A tryptophan in a loop marks this site on the papain fold toxin domain-containing protein of Vibrio parahaemolyticus, offering a broad aromatic face to a 69-residue helical minibinder. The structures here are models, and every outcome is a prediction drawn from them, not a measurement.

Target: MVTPSEIAAKYKNRECSICVQALCESFSGTVLKIDIQDITPAKWRHIMHVSLSPNNSISTTGLHYAFLINGTVYDNLHPSGVSRKEWSSNFLFLSANGSEERITDIHISEMAIDVFLSEKNA

Starting binder: SPEDEAEDQAMIEGLEEILADAIAKEMGEAMKRKIRPNIEFLRKGGATADQRELIRDVMEMFRGILEAN

This is the structural model for those sequences.
Amino acid sequence: MVTPSEIAAKYKNRECSICVQALCESFSGTVLKIDIQDITPAKWRHIMHVSLSPNNSISTTGLHYAFLINGTVYDNLHPSGVSRKEWSSNFLFLSANGSEERITDIHISEMAIDVFLSEKNA
Amino acid sequence: SPEDEAEDQAMIEGLEEILADAIAKEMGEAMKRKIRPNIEFLRKGGATADQRELIRDVMEMFRGILEAN
């Protein structure tokens, strides 16, 4: 029997979508989506992870996905699982003037698996 | 390798130019705090091709922000 951690551990930085697709194939849960596309220009749509250095950019599209199972969040960057509060506290982006901005609940949405898969297959 | 060291030095010089421009434009400390560790990382040597690509992406982001300011 495979675990969510074993699946998530197979994926590298910037592979969040295929990580979540693989998790969806084996587990029930909710997809979490970080989205900063509406509030950042295309050139500045990097999402960054606070604990990675110096290579802390984990997305260039302004989107990041993770999978919530029974209160634990798994993604390619947190394969052992973390709480949602801890997960969301790990991300930031740069505003147009170069200021650090934290990802908070206003940037995060929940998606059903079929909505996520539909979005990735469009 | 000598080729890797030359590429790393060119990237360091690019990041130093970005940092100097950020200082001249009086950009906030957050941007400068993110530039400096990339310089230090490259100076240590041993970056992989994947790590260099991530740094190039971030350099492009910094240049875009500076061009808008």

The binder's helix 3 lays M61, I65 and A68 against that tryptophan, target W44, and reaches target R14 and N55 farther along. Helix 2 meets target P54 and a strand region including L94 and E100. Substitutions always refer to the binder.

## Trial 1

A30Y/L54N/I65M is inferior to the starting design by the score. It enlarges the helix 2 residue beside target E100, puts an amide against target R14 and N55, and lengthens a contact with target W44 and L94. No reliable complex emerges, so the cause is unclear.

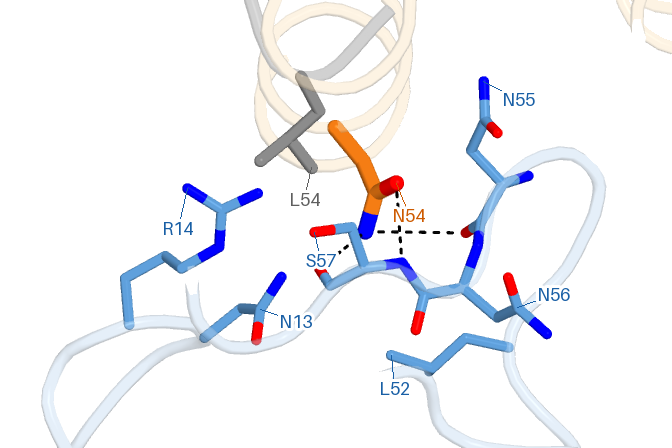
L54N near target R14, N55 and S57, with the old side chain gray, the new one orange and target residues blue. These views use one predicted model apiece and draw its polar contacts as dashes; only those that persist from model to model count as bonds in the text.

## Trial 2

The calculation disfavors D57E/M61V. On helix 3, D57 forms a salt bridge with target R14, while M61 spans target W44, H46, M48 and L94. The variant's placement is uncertain, but short, branched valine plausibly lacks methionine's reach.

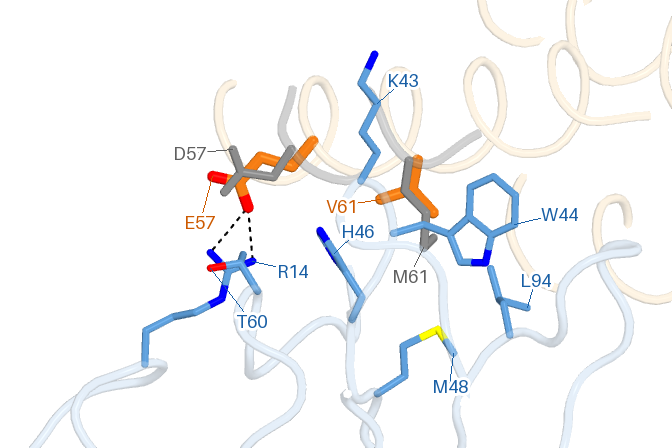
D57E/M61V with target R14, W44, H46, M48 and L94.

## Trial 3

A30Y/G64W is predicted to be damaging. Large rings replace small residues beside target E100 and, on helix 3, target K43 and W44. Crowding is possible, though no dependable model shows it.

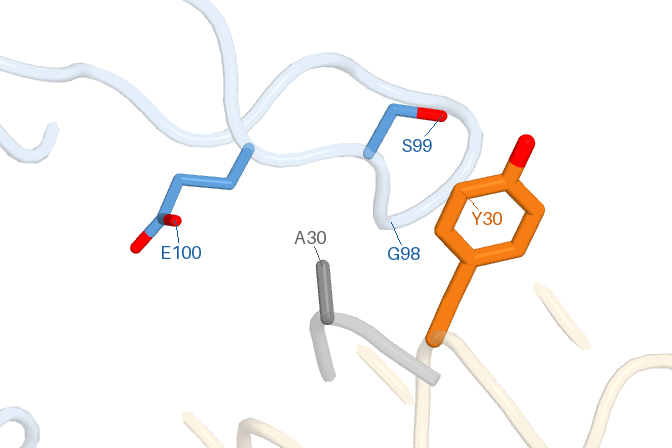
A30Y with target G98, S99 and E100.

## Trial 4

A30N/N69M scores as inferior, so the starting design stays. An amide replaces the methyl against target E100, and the terminal residue, which hydrogen-bonds to target A96's backbone, becomes nonpolar. With binding geometry unresolved, neither can be singled out.

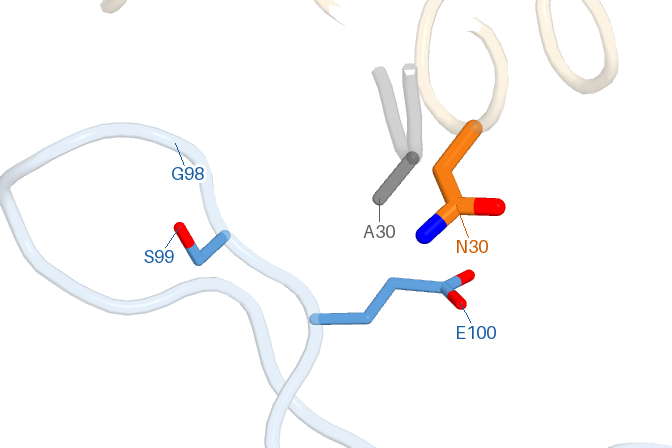
A30N with target G98, S99 and E100.

## Trial 5

A30Y/K34L/Q51D/L54N is favored by the calculation and becomes the working design. Y30 spreads across target L94, G98, S99 and E100 and hydrogen-bonds to the G98 backbone. L34 gives up lysine's salt bridge with target E100 and its close packing.

On helix 3, D51 meets target P54 and hydrogen-bonds to target N55, while N54 bonds to target S57's backbone, as a leucine side chain cannot. Polar groups seem to suit this loop. A30Y and L54N also appear in trial 1, so their effect evidently depends on the accompanying substitutions.

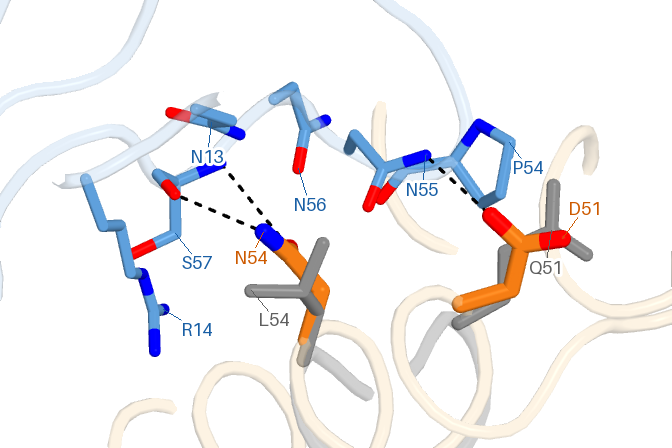
Q51D/L54N with target P54, N55 and S57.

## Trial 6

I55Y/V58Y/N69Y is predicted to be highly damaging. On helix 3, I55 rests against target P54 and V58 grazes target H46 and M48; N69 lies near target A96. The tyrosines may be too bulky, but no credible arrangement is found.

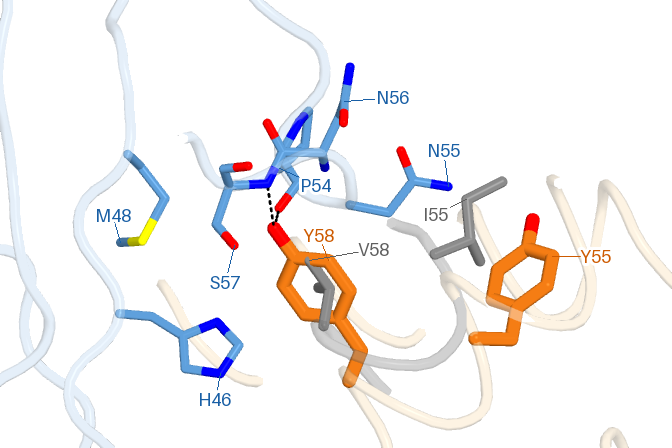
I55Y/V58Y with target H46, M48 and P54.

## Trial 7

The calculation strongly disfavors R33Q/N38H/D50K. The variant cannot be placed reliably. It removes the charges behind two salt bridges, binder R33 to target E100 and binder D50 to target K12, and sets a ring beside target P54. Lysine facing lysine could add repulsion.

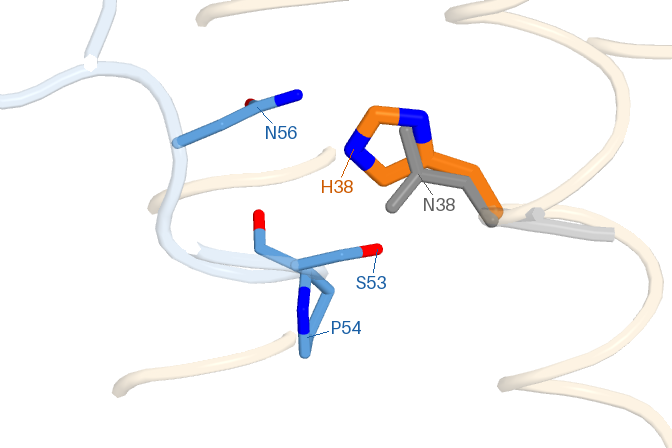
N38H, laid onto the earlier design's pose, with target S53, P54 and N56.

## Trial 8

N54Q/M61V/G64Q is far inferior by the score. It lengthens the amide bonded to target S57, shortens the methionine against target W44, and adds a polar group beside that ring. No trustworthy complex results; M61V, shared with trial 2, is a suspect.

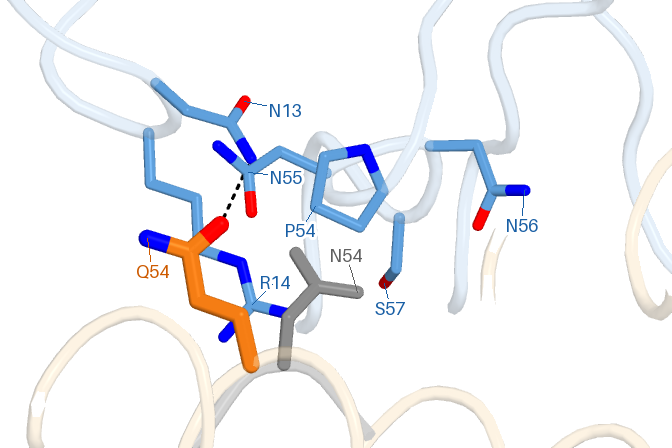
N54Q with target N55, N56 and S57.

## Trial 9

N54Q/G64F is predicted to be advantageous and is carried forward. Q54 keeps contact with target N55 but loses the S57 hydrogen bond. F64 lies against target K43 and W44, which glycine only skims. Elsewhere, binder G28 gains a backbone hydrogen bond with target N97, and Y30 trades target G98 for L92.

The added aromatic packing probably drives the gain. Tryptophan here accompanies a loss in trial 3, so ring size or context may matter.

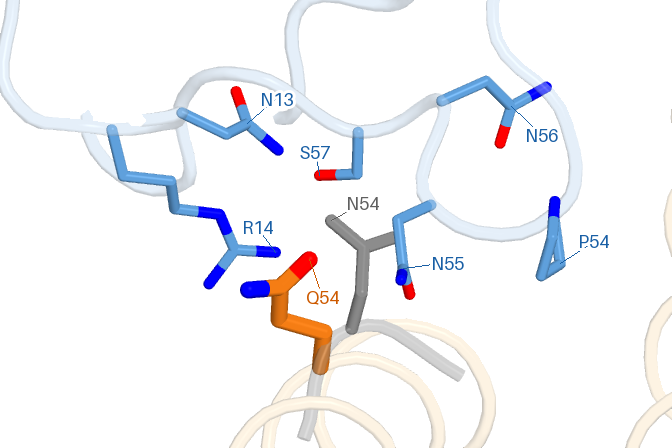
N54Q with target N55, N56 and S57.

## Trial 10

A24E/Q54N/I65M is superior by the score and becomes the working design. Position 24, on helix 1, has no lasting target contact either way. N54 still meets target N55, and M65 covers target W44 and L94 as isoleucine does. Flexible methionine may fit better, but the contacts do not explain the gain.

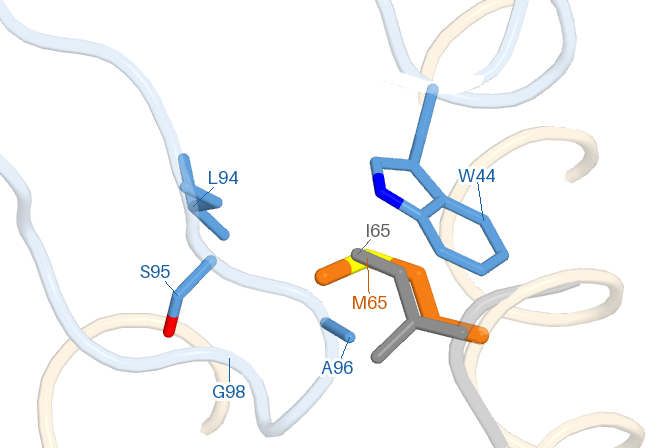
I65M with target W44, L94 and A96.

## Trial 11

N54T/F64P/M65I/A68W is heavily disfavored by the calculation. Besides altering the contact with target N55, it changes three residues lining target W44, and no convincing complex forms. Proline both removes the aromatic ring and tends to break helices, making it a likely contributor.

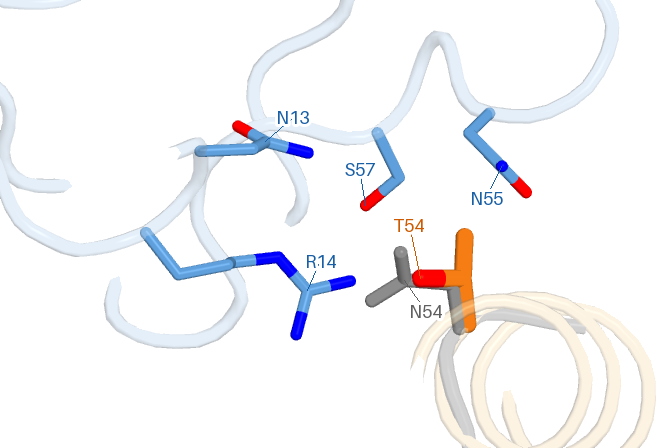
N54T, laid onto the earlier design's pose, with target R14, N55 and S57.

## Trial 12

The prediction for G28Q/M61L/N69F is severe damage. Q28 loses the loop's backbone bond to target N97, perhaps because that geometry needs glycine's flexibility. L61 reaches target M48 and L94 but leaves W44. F69 exchanges the bond to target A96 for contact with W44, N97 and G98. Binder M31 also loses its backbone bond to target G98, and binder E29 approaches like-charged target E100.

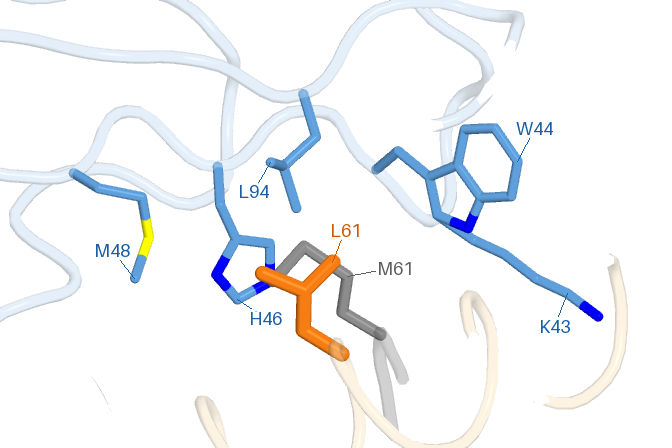
M61L with target W44, H46, M48 and L94.

## Trial 13

By the score, G28R/F41I/M61Q is much inferior. It replaces the glycine bonded to target N97, removes helix 2's ring from target P54, and makes the contact with target W44 and H46 polar. Each could hurt, and the binder's position is too uncertain to separate them.

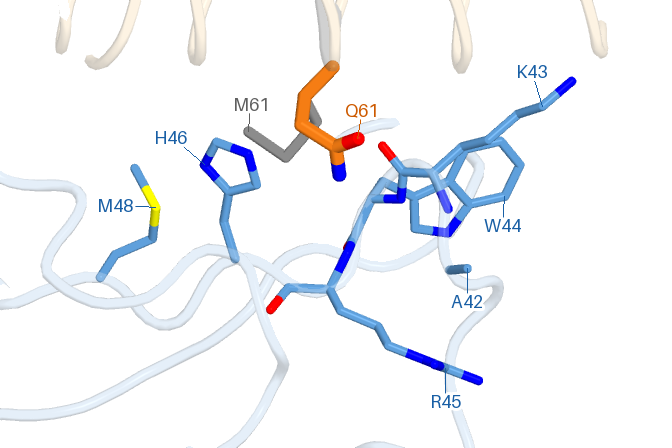
M61Q, laid onto the earlier design's pose, with target W44, H46 and M48.

## Trial 14

M27S/G28Q/Y30L/F62L is sharply disfavored by the calculation. Both loop positions lose target N97. L30 keeps target L94 but not L92 or E100, and position 62 loses its faint contact with L94. Binder M31 leaves target G98, while binder E29 and R33 approach like charges, target E100 and R102. The grip on this region appears to unravel.

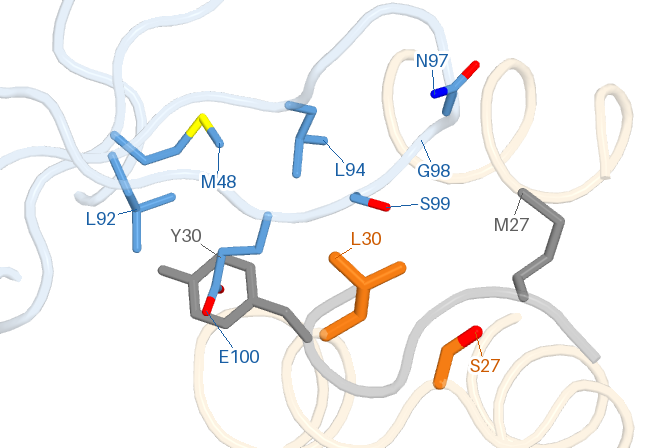
M27S/Y30L with target L92, L94, N97 and E100.

## Trial 15

F62L/N69G is predicted to be very damaging. L62 grazes target L94 much as phenylalanine does, and G69 loses the bond to target A96. Farther away, binder Y30 leaves target L92 and L94, and binder M31 stops resting on target G98. F62 may support the helix arrangement behind those contacts, though it is never changed alone.

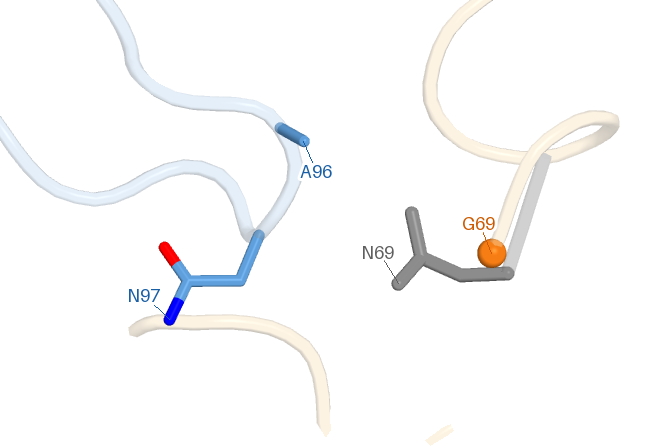
N69G with target A96 and N97.

## Trial 16

Y30M/N54R/F64H/M65L proves far inferior by the score. It removes the ring covering target L92, L94 and E100, places a positive charge near target R14, and alters two contacts with target W44. Poorer packing and repulsion are plausible, but no firm model distinguishes them.

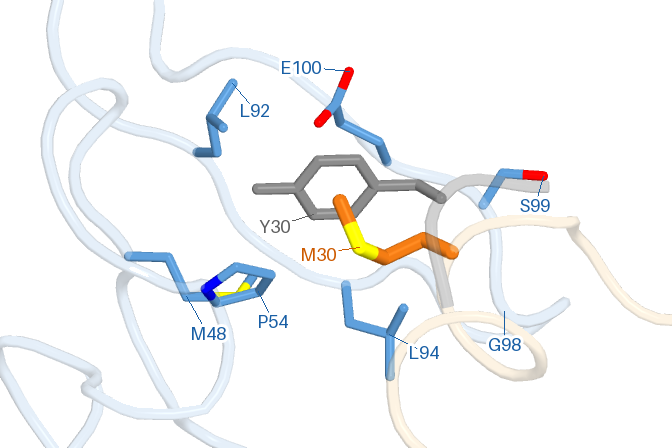
Y30M with target L92, L94 and E100.

## Trial 17

The calculation favors P37K/D51Q/N69V, and all three are kept. K37 makes no lasting target contact, where proline brushes target S53. Q51 trades the hydrogen bond with target N55 for contact with P54, and V69 gives up the bond to target A96. These contacts do not explain the gain; removing proline may steady helix 2. The A96 bond looks dispensable, which strengthens suspicion of F62L in trial 15.

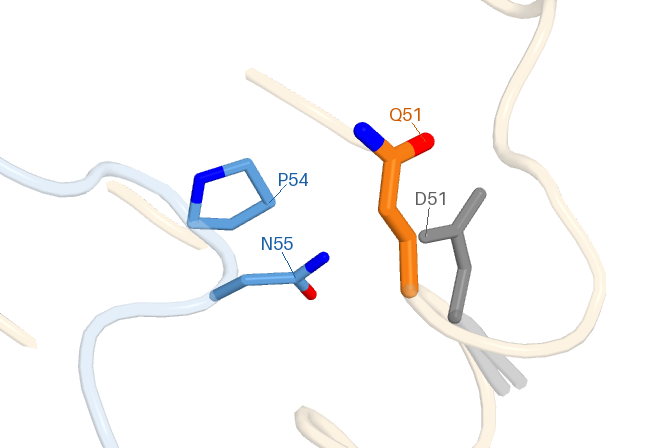
D51Q with target P54 and N55.

## Trial 18

N38D/N54F/A68T is predicted to be strongly damaging. D38 stays peripheral, near target P54 and N55. F54 reaches target N13 and R14 and bonds to N55 through backbone, but loses the S57 hydrogen bond that N54 makes in the working design. T68 only skims target W44, where alanine sits snugly. A ring seems a poor exchange in this polar loop, though threonine may also contribute.

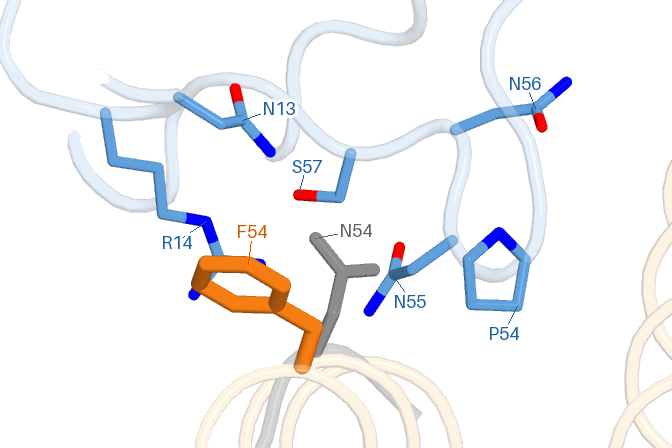
N54F with target N13, R14, N55 and S57.

## What the target wants

The design from trial 17 is the best overall and far superior to the start by the score, with a confidently modeled interface. It carries A24E/A30Y/K34L/P37K/L54N/G64F/I65M/N69V.

Final binder: SPEDEAEDQAMIEGLEEILADAIEKEMGEYMKRLIRKNIEFLRKGGATADQRENIRDVMEMFRFMLEAV

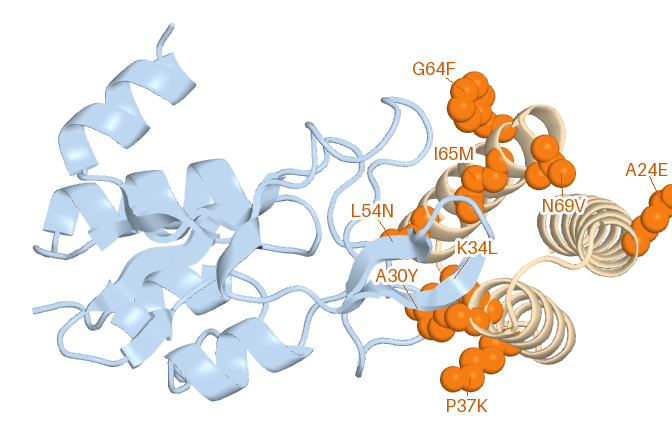
The final complex, with the target pale blue, the binder pale orange and side chains that differ from the start as orange spheres.

Since every trial combines substitutions, individual preferences remain inferences. The predictions favor a nonpolar cradle for target W44: flexible methionines at binder positions 61 and 65, phenylalanine at 64 and a small alanine at 68. Across target L92, L94 and E100 they favor tyrosine at 30, with binder G28 and M31 supplying backbone bonds to target N97 and G98.

Binder F41, Q51 and I55 cover target P54, and a small amide at 54 suits the polar loop around target N55 and S57. Binder R33 and D57 complement the charges of target E100 and R14.

The predictions discourage replacing binder G28, M61 or F62, putting proline within the helices, setting like charges face to face, and placing bulky rings at 54, 55 or 58.